Researcher: The target is the cytochrome c-type biogenesis protein H Ig-like domain-containing protein from Caballeronia: MPDLAPYIAQQAQKNIDKTRSIFATGSAASLEVRVRLSPALTQRVRPTDTVFVYALADDGSRMPLAVQRLSANQFPATVYLDDSMSMTPSRRLSDFAHVSIDARVSATGQARPAPGDLTGSSGPVSTKDAGVIEVTIGEFVR

The starting antibody Fv, numbered sequentially along each chain, is: VH: QVQLQQSDAELVKPGASVKISCKASGYDFETLSMHWVKQKPEQGLEWIGYIIALIDYTKYNEKFKGKATLTADKSSSTAYMQLNSLTSEDSAVYFCKMTGADYWGQGTTLTVSS VL: DIVMTQSQKFMSTSLGNRVSVTCKASQNIKTKVAWFQQKPGQSPKTLIYSASTRHSGVPDRFTGSGSGTDFTLTINNVQSEDLAEYFCQQYYTDDLTFGGGTKLEIK

A model of the two together, with the target as the first chain:
Amino acid sequence: MPDLAPYIAQQAQKNIDKTRSIFATGSAASLEVRVRLSPALTQRVRPTDTVFVYALADDGSRMPLAVQRLSANQFPATVYLDDSMSMTPSRRLSDFAHVSIDARVSATGQARPAPGDLTGSSGPVSTKDAGVIEVTIGEFVR
Amino acid sequence: QVQLQQSDAELVKPGASVKISCKASGYDFETLSMHWVKQKPEQGLEWIGYIIALIDYTKYNEKFKGKATLTADKSSSTAYMQLNSLTSEDSAVYFCKMTGADYWGQGTTLTVSS
Amino acid sequence: DIVMTQSQKFMSTSLGNRVSVTCKASQNIKTKVAWFQQKPGQSPKTLIYSASTRHSGVPDRFTGSGSGTDFTLTINNVQSEDLAEYFCQQYYTDDLTFGGGTKLEIK
Repeated sequence: MPDLAPYIAQQAQKNIDKTRSIFATGSAASLEVRVRLSPALTQRVRPTDTVFVYALADDGSRMPLAVQRLSANQFPATVYLDDSMSMTPSRRLSDFAHVSIDARVSATGQARPAPGDLTGSSGPVSTKDAGVIEVTIGEFVR
Repeated sequence: QVQLQQSDAELVKPGASVKISCKASGYDFETLSMHWVKQKPEQGLEWIGYIIALIDYTKYNEKFKGKATLTADKSSSTAYMQLNSLTSEDSAVYFCKMTGADYWGQGTTLTVSS
Repeated sequence: DIVMTQSQKFMSTSLGNRVSVTCKASQNIKTKVAWFQQKPGQSPKTLIYSASTRHSGVPDRFTGSGSGTDFTLTINNVQSEDLAEYFCQQYYTDDLTFGGGTKLEIK
């Protein structure tokens, strides 16, 4: 198998100048996520609202494995989640065979969910074979 | 490109407090844990704690609770560690580092001398 | 706490030799180990993570091995610039712990 690490590193350098971690080098998991807002909800979202896109392990923990942040004016958006975005060193995307990808629009910009925030989830996806993961924000946080 | 720049060396008297800064540039400061590590020449490396600015979360080594306070300023991408009630046992080099070991600050030498 | 033990505090070798630095964890930590090189007056630099994965820009002569509780950093063809202290670190938990270090001297 040809070594693709140099090509991946070159692409990562152009796309990920905002984050870098030793845990993402080589064969680390990389998830491509398309996030969109349900058309029914477009009037409830300001372009400046914060959007969190994050991976959760299926172990009951509420601490995300990886988080990206963007503005609602970027919908529809493609984001990448990988081990370089691990919030803590012990819990990486590549440590789990399956995760769920959630997205949430926050009017307050707070990381903690609030009533009236808008959410969506991919449901369980493979960290190895997922292809493009679709997440549609279409529900309210109660 | 990615850098962790720490504040200058400090010489302080016992009983004082000091606040060491670590300015991150080039990456999303808020979403990753920023760790602090103490190094004394003959005692090796000792983890103090971490902060995740995005969720305003801190975790401390029990040994350093009450001694160290970790804070962050999101707008300046700067993490801070305050050390209180200083004694000679606090004389060390202190490093900030982001998740894992990819990025270490250059270290801040603290000397507590009477 | 997970205790990381480097039983050799000092090692001495000659240029071109092979040396192995060992590190033992007090419990199974799978492959959640990193190795650092630290030269006097400098901050640590990452050599190896995930027990055996070489960090970008690290020469091929540095290799890591092991899983579970026993880990080894091997330096092949030792060069003069390899004069440093070497530490292991576990990240199986977020409460990071470090080995006591091994100082490599070159004769």

Modeller: All structures and outcomes here are computed predictions, with no laboratory measurement behind them.

Researcher: With the starting design as the baseline, does VH G100Y with VH D102R show enhanced predicted affinity?

Modeller: No, greatly diminished. VH Asp102 originally rests against target Ile22 and hydrogen-bonds to its backbone, while VH Gly100 grazes target Ile22, Phe23 and Pro89. Two large side chains may crowd this patch, but the variant has no reliable pose to confirm that.

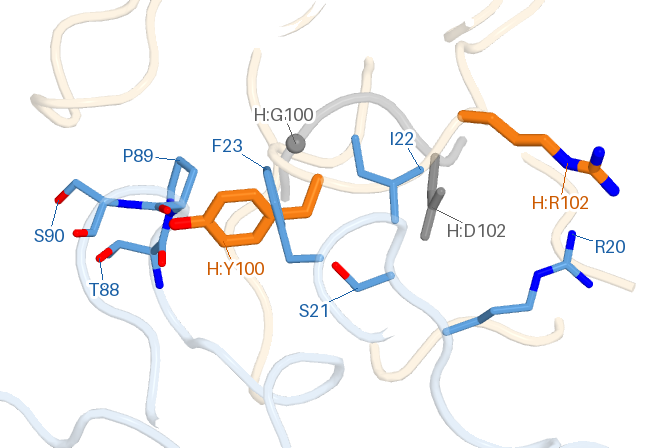
VH G100Y and D102R overlaid on the earlier pose near target Ile22, Phe23 and Pro89, with old side chains gray, new ones orange and target residues blue. Here and below, any dashes link polar atoms that lie close in one sampled model; the text counts only contacts that most of the models share.

Researcher: What do VH I52W and A101V do to the strength of the complex?

Modeller: They are predicted to weaken it. VH Ile52 lies against target Met87, and VH Ala101 brushes target Ile22. Tryptophan may be too bulky beside the methionine, though the new contacts are uncertain.

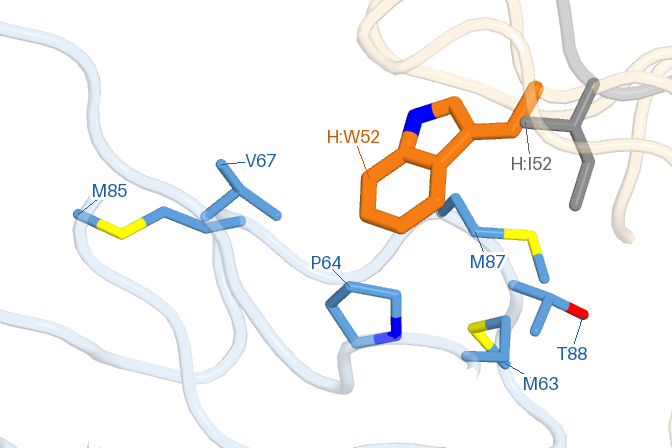
VH I52W near target Met63, Met87 and Thr88.

Researcher: Do VH Y27D, I52T and I55R tend to improve or spoil binding?

Modeller: They spoil predicted binding badly. Both VH isoleucines contact target Met87, with VH Ile55 also reaching target Met63, while VH Tyr27 skims target Thr19. The variant cannot be placed reliably, but polar and charged replacements plausibly suit those greasy methionines poorly.

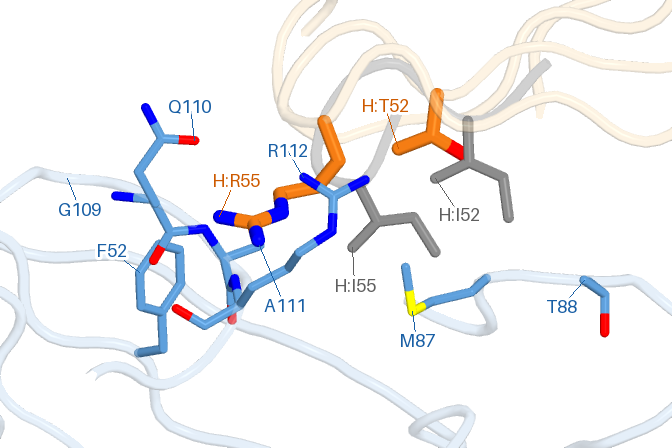
VH I55R and I52T overlaid on the earlier pose near target Met87, Ala111 and Arg112.

Researcher: Up, down or flat: how do VH G26D, VH T31D and VL Y49I affect binding?

Modeller: Down, in the prediction. VL Tyr49 sits against target Ile22 and Thr25 and hydrogen-bonds to both, whereas isoleucine keeps no lasting contact. VH Thr99 and Asp102 also lose their packing against target Phe23 and Ile22. VH Asp26 finds no steady partner, and a new salt bridge from VH Asp31 to target Arg69 apparently cannot offset the losses.

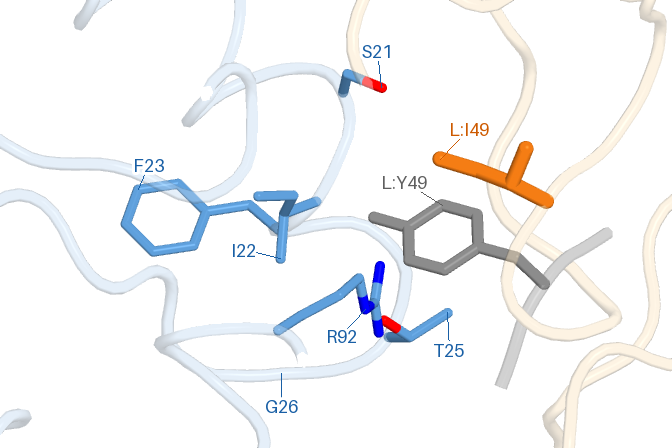
VL Y49I near target Ile22 and Thr25.

Researcher: Is binding impaired by VH I52M with VL Y91L?

Modeller: Yes, predicted binding is severely impaired. VL Tyr91 covers target Phe23 and Pro89, and VH Ile52 meets target Met87. Both replacements are hydrophobic, so shape may matter, but there is no dependable pose to show how.

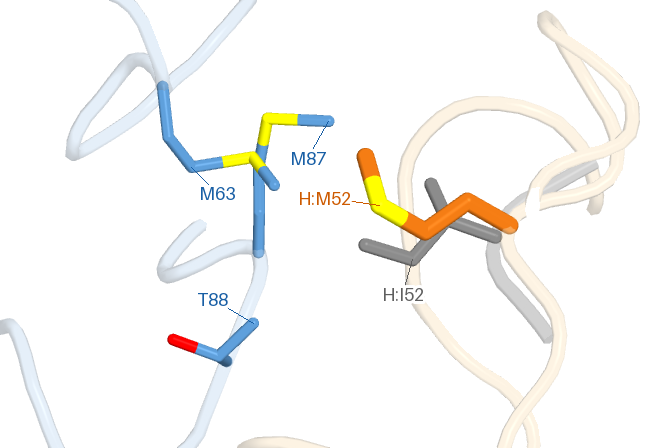
VH I52M overlaid on the earlier pose near target Met63, Met87 and Thr88.

Researcher: Does the variant with VH G26Q and Y50P show enhanced predicted affinity?

Modeller: No, diminished. VH Tyr50 leans on target Thr88, while VH Gly26 hardly reaches target Lys18 and Thr19. Proline removes the aromatic ring and could distort the backbone, although the resulting pose is uncertain.

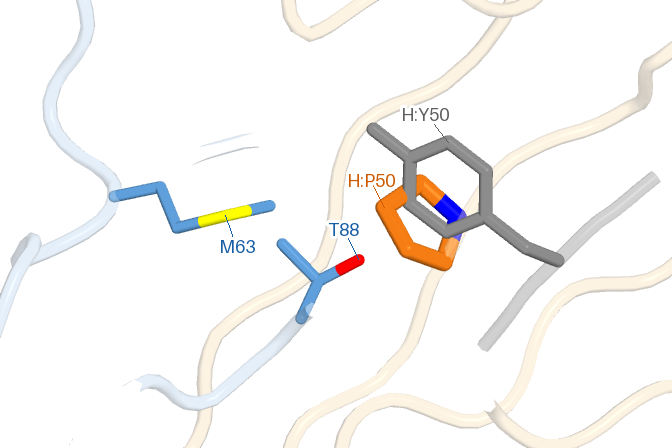
VH Y50P near target Met63 and Thr88.

Researcher: What do VH E30D, L32K and Y103L do to the strength of the complex?

Modeller: They strengthen it in the prediction, and all three enter the baseline. VH Asp30 keeps the salt bridge to target Arg69 with a shorter side chain. VH Lys32 settles against target Met85, where leucine only grazed target Ser86 and Met87, and VH Leu103 gives up a faint touch on target Ser21. The pose shifts, bringing VL Leu96 onto target Pro89 but costing contacts with target Ile22, Phe23 and Thr88. No single edit can be credited.

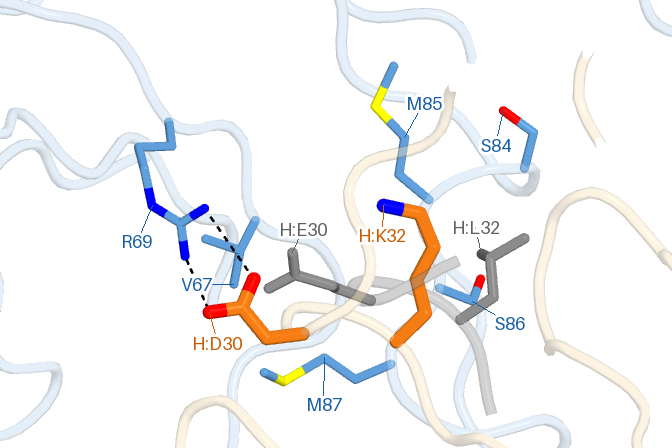
VH L32K and E30D near target Arg69, Met85 and Ser86.

Researcher: Do VH I52V, VH Y57V and VL D94Y tend to improve or spoil binding?

Modeller: They tend to spoil predicted binding. VH Val52 still reaches target Met87, but both valines lose their predecessors' contact with target Met63. VL Asp94 hydrogen-bonds to the side chain and backbone of target Ser90, which tyrosine merely brushes. Either loss could matter.

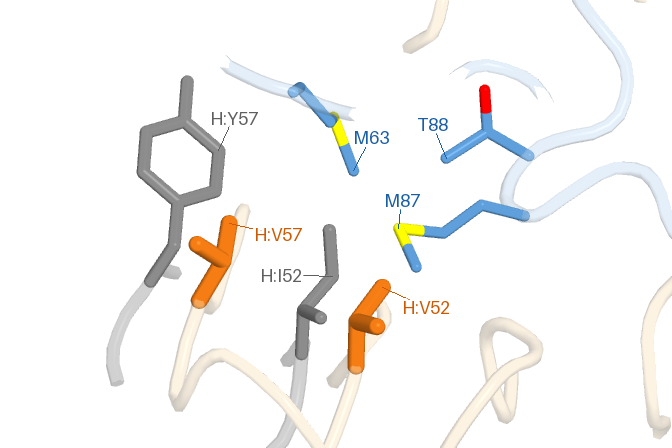
VH I52V and Y57V near target Met63 and Met87.

Researcher: Up, down or flat for VH S33Y with VH I55F?

Modeller: Sharply up, by prediction, so both join the baseline. VH Ile55 only skims target Met63 and Ala111 at this stage. Phenylalanine nestles among target Met63, Pro64, Met87 and Ala111, and its backbone hydrogen-bonds to target Arg112. VH Ser33 hydrogen-bonds to the backbone of target Met87, while tyrosine lies against that residue and target Thr88. The rings probably fill this largely nonpolar surface better, though their shares cannot be separated. The pose also moves: VH Lys32 gains a hydrogen bond to the backbone of target Ser86, and VH Tyr50 leaves target Thr88.

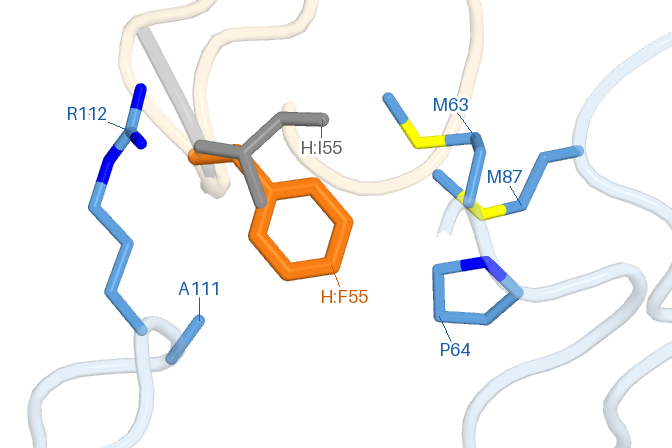
VH I55F near target Met63, Pro64, Met87, Ala111 and Arg112.

Researcher: Is binding impaired by VH K32M and L54F?

Modeller: Yes, heavily, in the prediction. VH Lys32 donates hydrogen bonds to the backbone of target Ser84 and Ser86. Methionine cannot, and meets target Phe23 in a shifted pose. VH Phe54 keeps leucine's contacts with target Val67 and Ala111 and adds target Phe52 and Arg69. The lost bonds may outweigh that extra packing, or the ring may displace the binder.

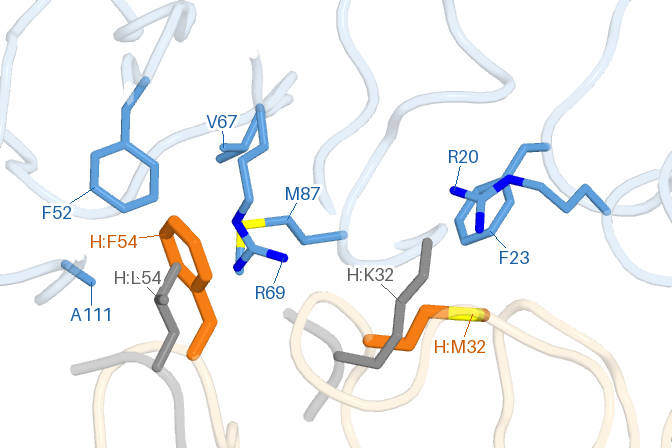
VH L54F and K32M near target Phe23, Phe52, Val67 and Arg69.

Researcher: Does VH G100L with VL K32S show enhanced predicted affinity?

Modeller: No, much diminished. VL Lys32, although close to positively charged target Arg92, forms a salt bridge with target Asp95 and hydrogen-bonds to the backbone of target Pro89. Serine lacks that charge and reach. VH Gly100 has no stable contact, but its loop may need a small residue. Without a trustworthy pose, both explanations remain open.

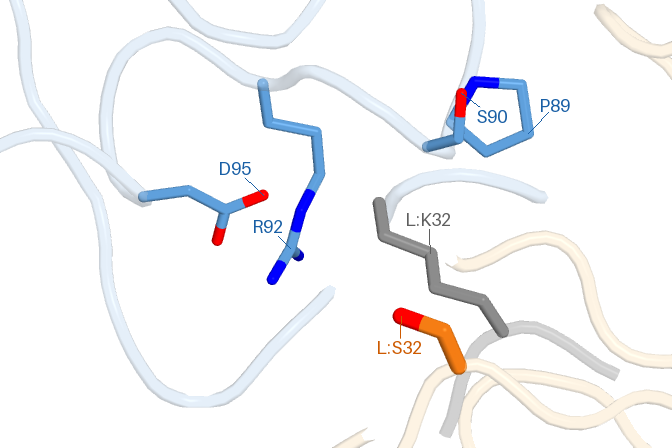
VL K32S near target Pro89, Arg92 and Asp95.

Researcher: What do VL S56N and Y91V do to the strength of the complex?

Modeller: They are expected to weaken it. VL position 56 has no lasting target contact either way, and VL Val91 still meets target Pro89. However, VH Lys32 and Tyr57 lose their packing against target Met87 and Met63, suggesting an indirect effect on how the binder sits.

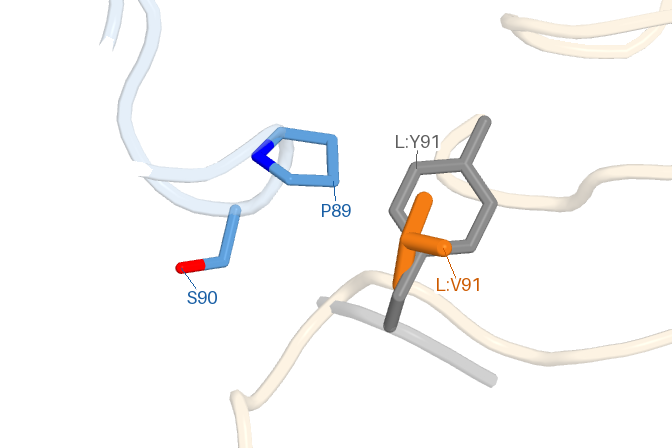
VL Y91V near target Pro89 and Ser90.

Researcher: Do VH T31P and L103Y tend to improve or spoil binding?

Modeller: They tend to improve predicted binding, and the baseline takes both. The restored VH Tyr103 rests on target Ile22, where leucine had no steady partner, and VH Lys32 gains contact with target Phe23. The tyrosine's removal was part of an earlier gain, so its value may depend on the shifted pose. VH Pro31, like threonine, only grazes target Arg69 and Met87, so its contacts explain little.

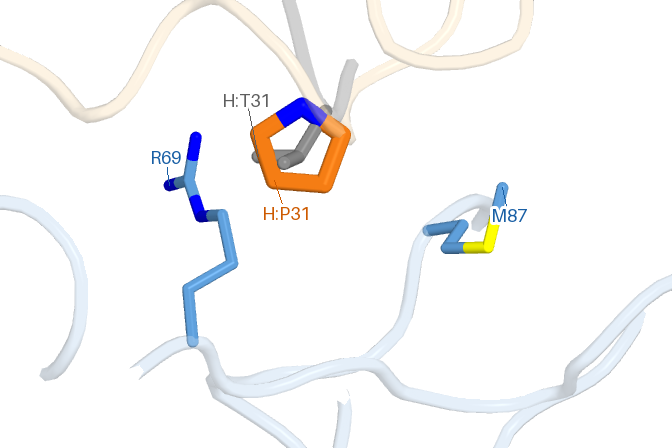
VH T31P near target Arg69 and Met87.

Researcher: Up, down or flat for VH Y27S, VH L54V and VL Y91K?

Modeller: Far down, as modelled. In the baseline, VH Leu54 fits against target Val67 and Ala111, VL Tyr91 covers target Pro89, and VH Tyr27 brushes target Asn15 and Thr19. Valine may fall short and lysine may put charge against a nonpolar ring, but this trial yields no reliable pose.

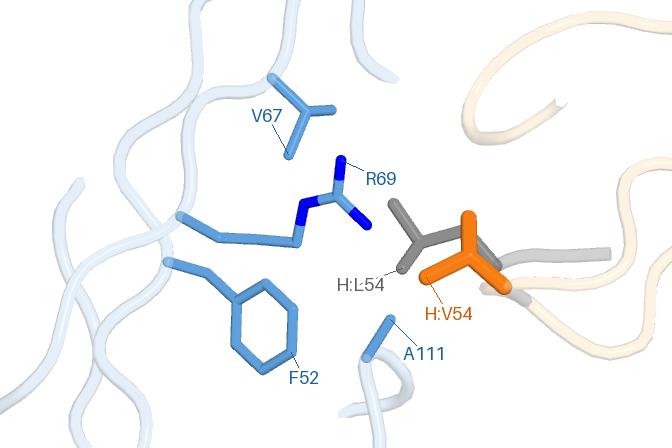
VH L54V overlaid on the earlier pose near target Val67 and Ala111.

Researcher: Is binding impaired by VH L54G with VL T93I?

Modeller: Yes, predicted binding is greatly impaired. Glycine removes the side chain that meets target Val67 and Ala111, whereas VL Thr93 only skims target Ser90. The lost leucine is the likelier cause, though the edits are not separated and the pose is uncertain.

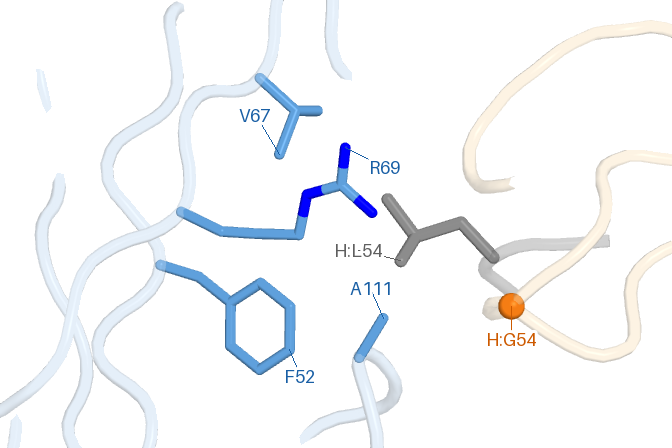
VH L54G overlaid on the earlier pose near target Val67 and Ala111.

Researcher: Which design is best overall?

Modeller: The one carrying VH E30D, T31P, L32K, S33Y and I55F, predicted to bind far better than the start, with a confidently modelled interface: VH: QVQLQQSDAELVKPGASVKISCKASGYDFDPKYMHWVKQKPEQGLEWIGYIIALFDYTKYNEKFKGKATLTADKSSSTAYMQLNSLTSEDSAVYFCKMTGADYWGQGTTLTVSS VL: DIVMTQSQKFMSTSLGNRVSVTCKASQNIKTKVAWFQQKPGQSPKTLIYSASTRHSGVPDRFTGSGSGTDFTLTINNVQSEDLAEYFCQQYYTDDLTFGGGTKLEIK

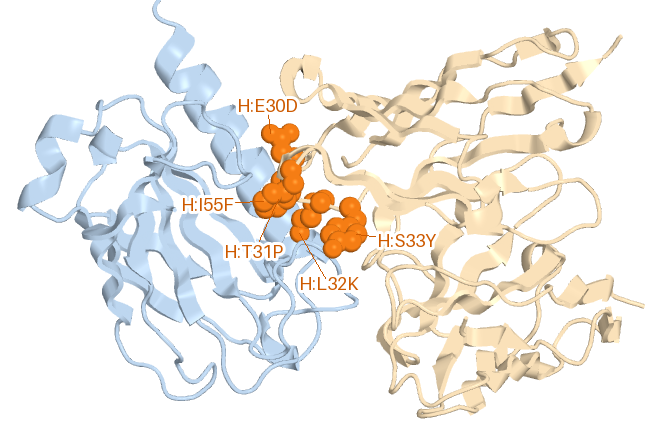
The final complex, with the target pale blue, the binder pale orange and side chains that differ from the start as orange spheres.

Researcher: What does this target want from a binder?

Modeller: The predictions favor hydrophobic cover over target Met63, Val67, Met87 and Ala111, supplied by aromatic VH Tyr33, Phe55 and Tyr57 and aliphatic VH Ile52 and Leu54. They also favor tyrosines at VH 103, VL 49 and VL 91, against target Ile22, Thr25 and Pro89 respectively.

Polar partners surround that packing: VH Asp28 and Asp30 for target Arg69, VH Lys32 for the backbone of target Ser84 and Ser86, VL Lys32 for target Asp95, and VL Asp94 for target Thr88 and Ser90.

Because the edits come in groups, each preference is an inference. Still, the predictions argue against replacing VH Ile52, VH Leu54 or VL Tyr91, enlarging VH Gly100, removing either lysine, or putting charge where the hydrophobic side chains sit.